The target is a type VII secretion target of the WXG100 family, from Clostridium, and the sequence shown may be only one domain of it. Members of this family are small, largely helical proteins exported by the type VII secretion system.

Target sequence: MDFKLDIGELTNTINEYENIIKTLEEEKENINKTIAELTEAGWSGEAKDKFMEKHIKNQEFYTNLIEDIKYTKNALENEEKPRAVRLKKQSEDFVKGAKYSKHCRFYICFDDLHNESCIS

The binder is a 65-residue minibinder built around two helices.

Starting binder: MSEYEKRRKKIEKRRKDLEANLREIIAIMKEEFGGDEDGEKFAKKYLKKIKKINKKVKKLPKLVD

The two are predicted to dock like this:
Amino acid sequence: MDFKLDIGELTNTINEYENIIKTLEEEKENINKTIAELTEAGWSGEAKDKFMEKHIKNQEFYTNLIEDIKYTKNALENEEKPRAVRLKKQSEDFVKGAKYSKHCRFYICFDDLHNESCIS
Amino acid sequence: MSEYEKRRKKIEKRRKDLEANLREIIAIMKEEFGGDEDGEKFAKKYLKKIKKINKKVKKLPKLVD
């Protein structure tokens, strides 16, 4: 996997996903309101019934699409961003360990860098 | 395959299913509202809203491959 996003870009992406989810939910409801206004104005007949069948199916597709977008955002938050944080820490520990401590040159030293607040 | 990659593939498949269903809706609206001024106005409003949704989904950020 050739993954090169930094933590800042991942955070921005997650925020954009949240904004898009909110917009899609609003627009999905706005479409329903538009349809309700027309049917309340008296649209009836076979064409309306066929349209409503396809509209309902379209709404199901949008519901499922929004759900998958939400799961994508959750995967970014709970898997990809934490992985990027861990990989950055491992890279920083490797460089620091090679520079300051010979006993850690074959391992990433988890105590030196990624725990920047060393508690005594 | 990561959960992110799995969901991105599902999103693209669902977007394609939406486009196919939308083509059916367009065909119904053309047949039933063609030549009806009020019907064509409604069809334009409906299609504009759907196109806006599809455009926003296409702009959804993705991680670089």

The site is almost entirely helical. It runs along target residues Thr13 to Leu38, then Ala47 to Glu80, with Met1 and Trp43 adding contacts from loops. Two kinds of surface are mixed here. One is greasy, with Ile20, Leu24, Ile31, Leu38, Phe51, Phe61 and Leu65. The other is charged and mostly acidic, with Glu16, Glu27, Asp68, Glu79 and Glu80, though Lys50 and Lys54 break the pattern.

In the starting model, the binder's first helix placed Arg7 and Arg14 in salt bridges with target Asp68, and Ile11, Leu18 and Ile25 on greasy patches. Its second helix used Phe42, Tyr46, Ile50 and Ile53 in much the same way, and Leu60 and Pro61 covered target Tyr17 from the loop beyond.

No laboratory measurements stand behind what follows: the structures are models, and every effect on binding is a computed prediction. Each variant was compared with the best design so far, called the parent.

### Y4R, Y46W and K56R

The variant with Y4R, Y46W and K56R was scored against the parent, and its predicted binding was judged equivalent. The parent stayed as it was.

Binder Tyr4 had rested on target Thr72, Leu76 and Glu80. Arg4 kept only Glu80, but formed a salt bridge with it. Tyr46 had touched target Ile31, Ile35 and Phe51, and Trp46 held on to Ile31 alone. Lys56 had lain against Thr23, whereas Arg56 reached Ile20 and paired with Glu16. The new charge pairs may have made up for the lost packing, though the three swaps can't be judged separately.

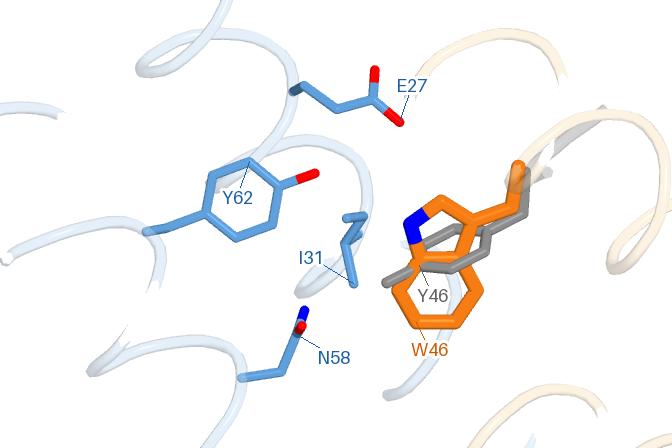
Y46W, with the old side chain in gray, the new one in orange and target residues Glu27, Ile31, Asn58 and Tyr62 in blue; the old binder is laid onto the new pose. Throughout, dashed lines are the polar contacts of just the one model drawn; the description keeps to bonds found in a majority of the models.

### N21Y

A note on N21Y: it was predicted to weaken affinity for the target. The parent was kept.

Asn21 sits mid-way along the binder's first helix. Its side chain hydrogen-bonded to the backbone of target Lys54 and rested on Phe61. Tyr21 held neither contact, and its neighbor Asp17 also came away from Phe61. The likeliest reason is size: a bulky ring seems not to fit where a small amide did.

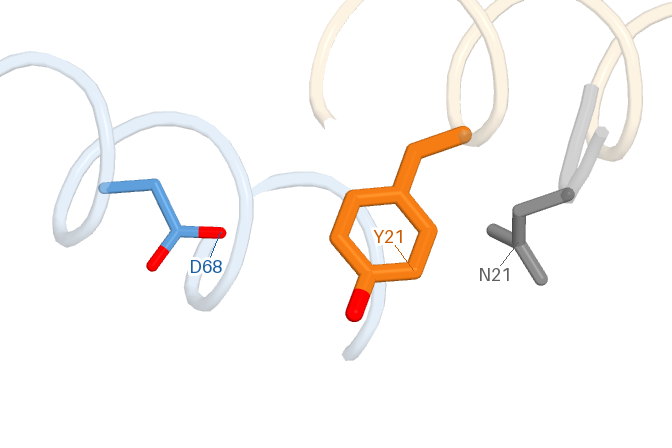
N21Y near target residue Asp68, with the old binder laid onto the new pose.

### R14N, N21A and M29F

With R14N, N21A and M29F made together, the binder was expected to bind the target much worse. The parent was unchanged.

All three positions are on the first helix. In the parent, Arg14 paired with target Asp68 and lay along Asn64 and Leu65, Asn21 made its hydrogen bond to the Lys54 backbone, and Met29 covered Phe51. The model of this variant never settled on a trustworthy placement, so its new contacts can't be read. Nor can the loss be pinned on any one swap.

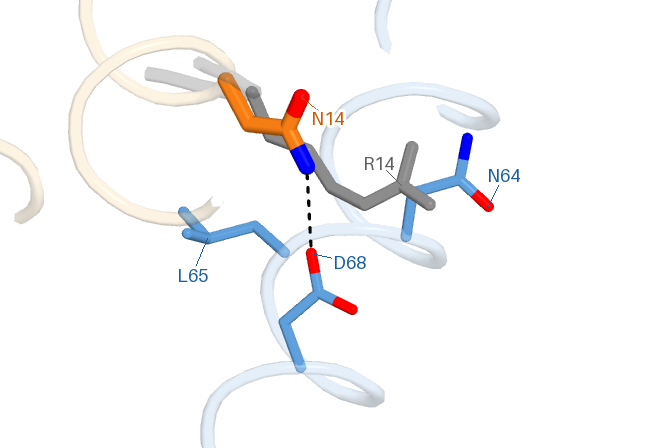
R14N beside target residues Asn64, Leu65 and Asp68.

### V64L

The V64L variant was scored against the parent, and its predicted binding was judged about the same. The parent carried on.

Val64, near the binder's tail, had no lasting contact with the target. Leu64 was long enough to reach target Phe3 and Leu76. Elsewhere, binder Tyr4 gained a hydrogen bond to Glu80 but left Thr72, Ile11 lost Leu65, and Lys49 lost Ile31. The extra greasy contact at the tail was probably offset by these small losses.

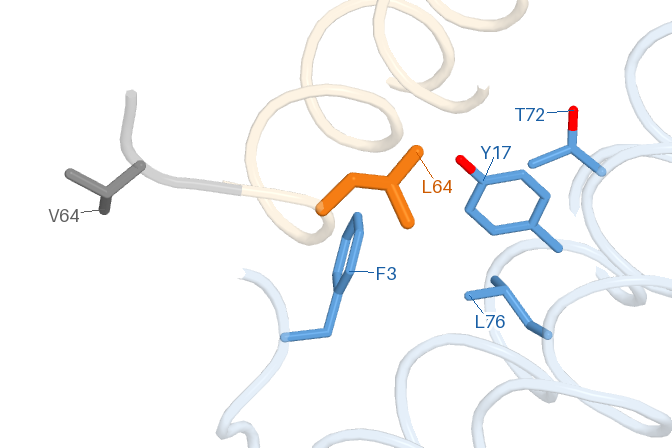
V64L with target residues Phe3, Tyr17, Thr72 and Leu76, the old binder laid onto the new pose.

### E3K

A note on E3K: it was predicted to improve affinity for the target by a large margin. This variant became the new parent.

Glu3, at the start of the first helix, had only rested on target Ala75. Lys3 formed a salt bridge with target Glu79. Next door, Tyr4 added Ala75 and a hydrogen bond to Glu80. Some contacts went the other way: Ile11 lost Leu65, and Arg14 kept its salt bridge with Asp68 but packed less closely there. Since this was a single swap, the gain belongs to it. Charge is the probable reason, as a negative side chain near acidic Glu79 and Glu80 gave way to a positive one.

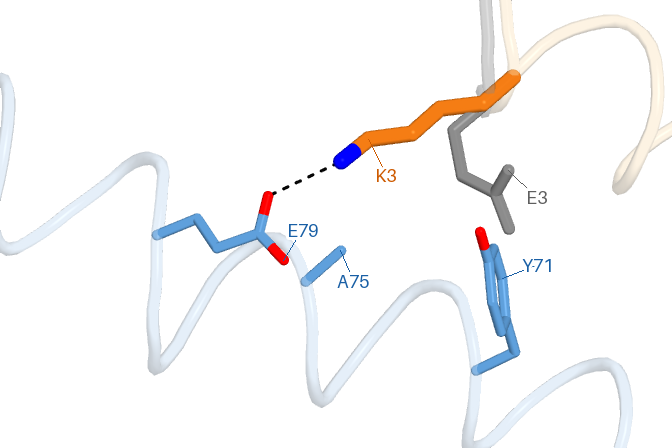
E3K with target residues Tyr71, Ala75 and Glu79, the old binder laid onto the new pose.

### R7S, F33A and L60A

With R7S, F33A and L60A made together, the binder was expected to bind the target much worse. The E3K parent stayed.

Arg7 had formed a salt bridge with target Asp68 and lain against Tyr71, while Ser7 only brushed Asp68 and Thr72. Phe33, at the end of the first helix, had covered target Trp43, and Ala33 reached nothing. Leu60 had sat on Tyr17, Ile20 and Ile69, and Ala60 kept just a glancing touch on the first two. All three side chains shrank, so lost contact area is a fair explanation, but the shares are unknown.

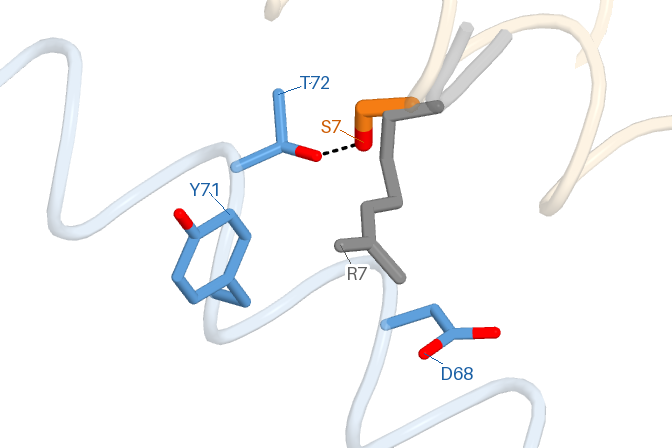
R7S beside target residues Asp68, Tyr71 and Thr72.

### R7S

The variant with R7S alone was scored against the parent, and its predicted binding was judged much worse. The parent was kept.

Here Ser7 was better placed than before. It hydrogen-bonded to the backbone of target Asp68 and to Thr72, and touched Tyr71 as well. What it couldn't replace was Arg7's salt bridge with Asp68. On the second helix, Lys49 also lost its salt bridge with Glu27. The missing positive charge is the likely cause, and new hydrogen bonds did not make up for it.

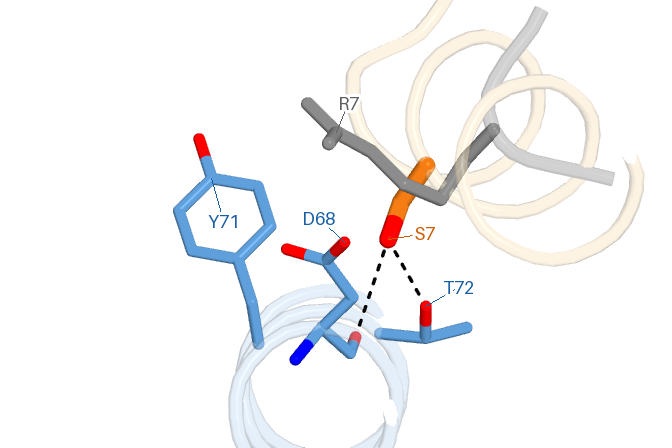
R7S, made alone, beside target residues Asp68, Tyr71 and Thr72.

### N21H

A note on N21H: it was predicted to weaken affinity for the target by a large margin. The parent stayed in place.

His21 kept the contact with target Phe61 and added Lys57, but gave up Asn21's hydrogen bond to the Lys54 backbone. Binder Ile28 also lost Phe51, and Tyr4 lost Thr72. Losing that hydrogen bond may be what hurt, since N21Y lost it too.

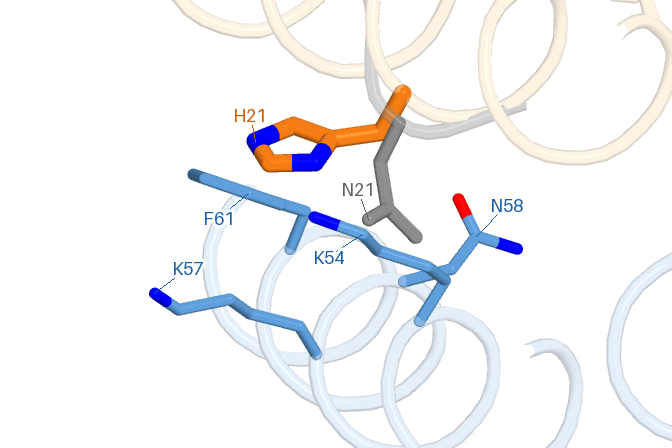
N21H with target residues Lys54, Lys57, Asn58 and Phe61.

### F42N, K56R and L63M

With F42N, K56R and L63M made together, the binder was expected to bind the target much worse. The parent did not change.

Phe42, on the second helix, had nestled among target Thr34, Leu38 and Phe51, and Asn42 held none of them. Arg56 kept Thr23 but not Ile20. In the tail, Leu63 had touched Phe3 and Leu76, while Met63 merely grazed Tyr17. Lys49 lost its contacts with Glu27 and Ile31 as well. A polar amide is a poor match for the greasy spot under Phe42, which may explain part of the drop.

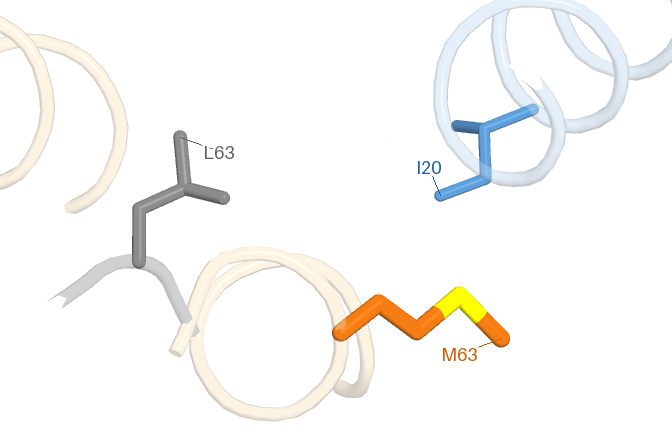
L63M near target residue Ile20, with the old binder laid onto the new pose.

### E32I, K56R and L60I

The variant with E32I, K56R and L60I was scored against the parent, and its predicted binding was judged much worse. The parent remained.

The new side chains held most of their ground. Ile32 still touched target Ala47, as Glu32 had. Arg56 kept Ile20 and Thr23 and added a hydrogen bond to Thr23. Ile60 kept Tyr17 and Ile69 but lost Ile20. There were scattered small losses elsewhere, including Tyr4 from Thr72. These contacts don't account for so large a fall.

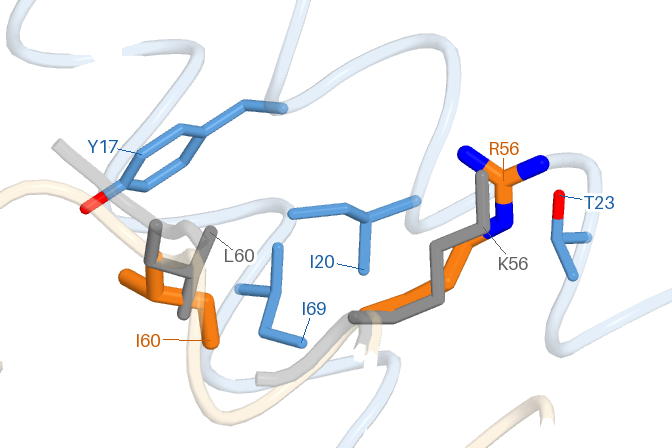
L60I and K56R with target residues Tyr17, Ile20, Thr23 and Ile69.

### R7M

A note on R7M: it was predicted to weaken affinity for the target. The parent was retained.

Met7 is long, like arginine, but uncharged. It lay against target Tyr71 and Thr72 yet lost Asp68 entirely, both the salt bridge and the packing. This fits the R7S result: the positive charge facing Asp68 appears to matter more than the reach of the side chain.

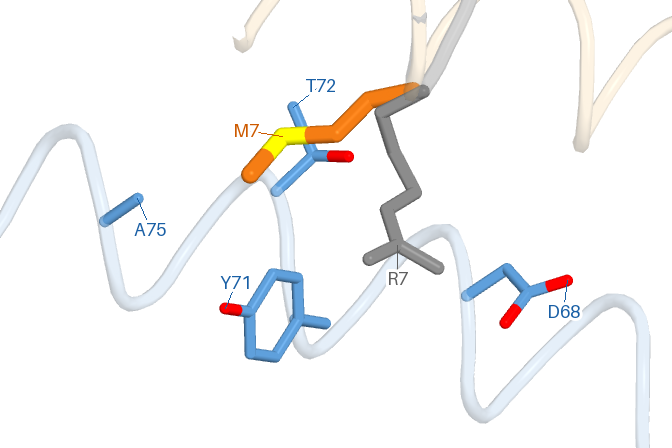
R7M with target residues Asp68, Tyr71, Thr72 and Ala75.

### R7S, I28T and K49H

With R7S, I28T and K49H made together, the binder was expected to bind the target about equally well. The parent was not replaced.

Ser7 again traded the Asp68 salt bridge for hydrogen bonds to the Asp68 backbone and Thr72. Thr28 kept target Phe51 and exchanged Lys50 for Lys54. His49 replaced a salt bridge with Glu27 by a hydrogen bond, and touched Asn30 as well as Ile31. Asn21, though unchanged, lost its bond to the Lys54 backbone. As R7S alone was predicted to do much worse, I28T, K49H or the pair probably compensated, but nothing here says which.

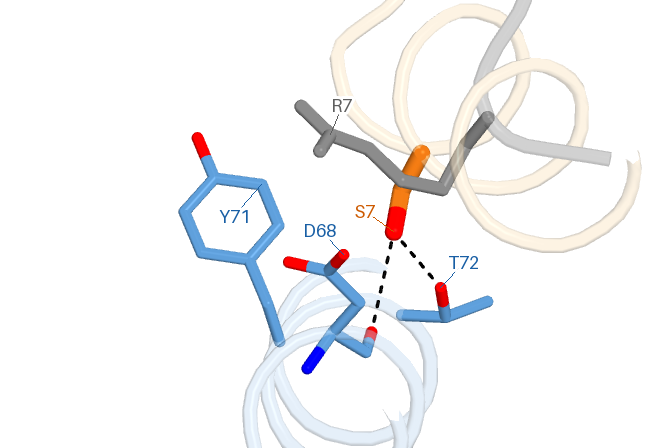
R7S, made with I28T and K49H, beside target residues Asp68, Tyr71 and Thr72.

### R7S, Y46D and K49H

The variant with R7S, Y46D and K49H was scored against the parent, and its predicted binding was judged much worse. The parent held its place.

Ser7 and His49 formed the same hydrogen bonds as in the previous variant. Asp46 stayed near target Phe51 and hydrogen-bonded to His55. Tyr4 lost its bond to Glu80, and Ile28 lost Phe51. K49H was evidently not enough to offset R7S in this setting. Swapping an aromatic ring for a small charged group beside Phe51 may have added to the damage.

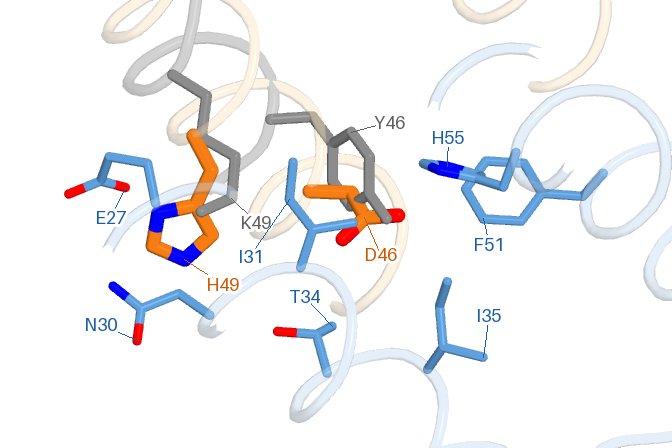
K49H and Y46D with target residues Glu27, Asn30, Ile31, Thr34, Ile35, Phe51 and His55.

### E24S, K52P and P61A

A note on E24S, K52P and P61A: together they were predicted to weaken affinity for the target by a large margin. The parent stayed.

Glu24 had paired with target Lys54, and Ser24 only rested on it. Lys52 had paired with Glu27, and Pro52 touched nothing. Pro61 had covered Thr13, Glu16 and Tyr17, with a hydrogen bond from its own backbone to Tyr17, while Ala61 just skimmed Tyr17. The loss of two salt bridges probably contributed, but the swaps can't be ranked.

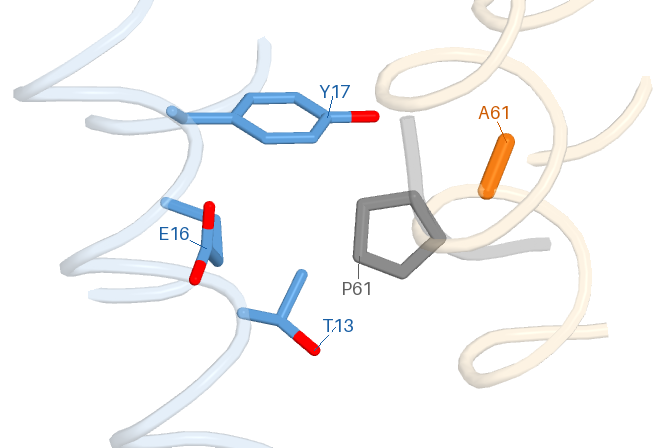
P61A beside target residues Thr13, Glu16 and Tyr17.

### R14H, F42L and K49H

With R14H, F42L and K49H made together, the binder was expected to bind the target better. This variant became the new parent, on top of E3K.

His14 kept target Asn64 and Leu65 but gave up the salt bridge with Asp68, which Arg7 still held. Leu42 stayed on Leu38 and moved from Thr34 and Phe51 to Glu37. His49 hydrogen-bonded to Glu27 and touched Asn30 and Ile31. Tyr46 gained Ile35 and a hydrogen bond to His55. These added contacts on the second helix may explain the gain, but no single swap can claim it.

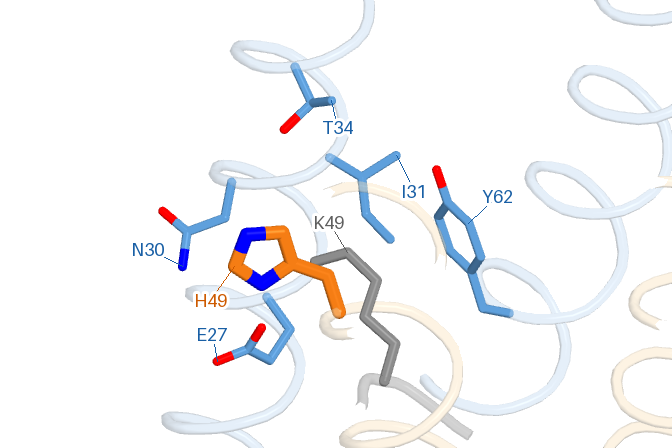
K49H with target residues Glu27, Asn30, Ile31, Thr34 and Tyr62.

### D38R

The D38R variant was scored against the parent, and its predicted binding was judged equivalent. The parent stood.

Asp38, near the start of the second helix, had not touched the target. Arg38 brushed target Glu37 and Ala41 without settling, while Lys56 lost Ile20 and Leu24. Such a fleeting contact probably had little to offer.

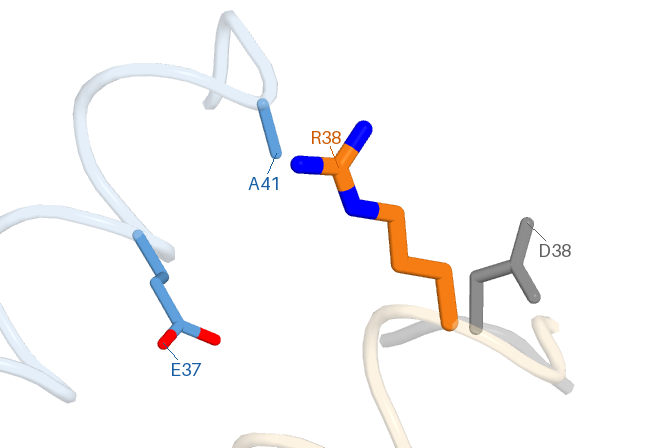
D38R with target residues Glu37 and Ala41.

### The final design

The best design overall carries E3K, R14H, F42L and K49H, and is predicted to bind far better than the starting binder.

Final binder: MSKYEKRRKKIEKHRKDLEANLREIIAIMKEEFGGDEDGEKLAKKYLKHIKKINKKVKKLPKLVD

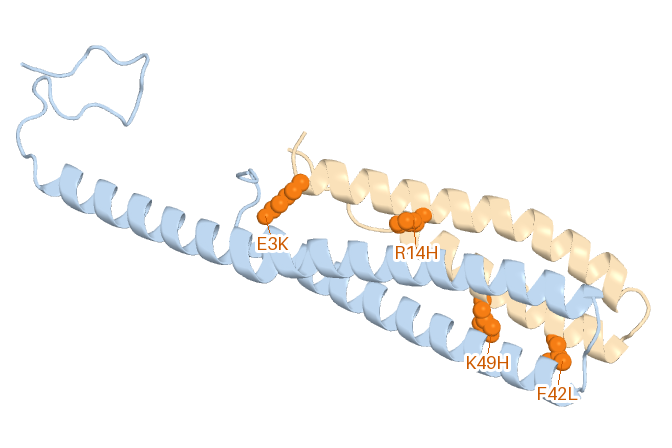
The whole final complex, with the target in pale blue, the binder in pale orange and the side chains that differ from the start as orange spheres.

### What this target wants from a binder

The predictions favor positive charge where the first helix meets the target's acidic stretch. Lysine at position 3, facing Glu79, gave a large gain by itself. Arginine at position 7, facing Asp68, did better than serine or methionine when either was swapped in alone. One combination with R7S broke even, so that loss can apparently be offset.

Position 21 favors asparagine: tyrosine and histidine both did worse. Its hydrogen bond to the Lys54 backbone is a plausible reason but not a settled one, because one variant lost that bond and still held level.

On the second helix, position 42 seems to want a greasy side chain against Leu38. Leucine appeared in a winning combination and asparagine in a losing one. Histidine at 49 is compatible with strong predicted binding beside Glu27 and Ile31, though it was never tried alone. Position 46 tolerated tryptophan in one combination, while aspartate appeared only in a losing one.

Leu60 and Pro61 cover Tyr17, and Phe33 covers Trp43. Trimming them to alanine occurred only in losing combinations, so keeping them is the cautious choice. Positions 38 and 64 offered little: new contacts there left predicted binding unchanged.

Above all, the predictions advise against giving up the charge facing Asp68 without compensation, crowding or replacing Asn21, and putting polar groups on the greasy patches.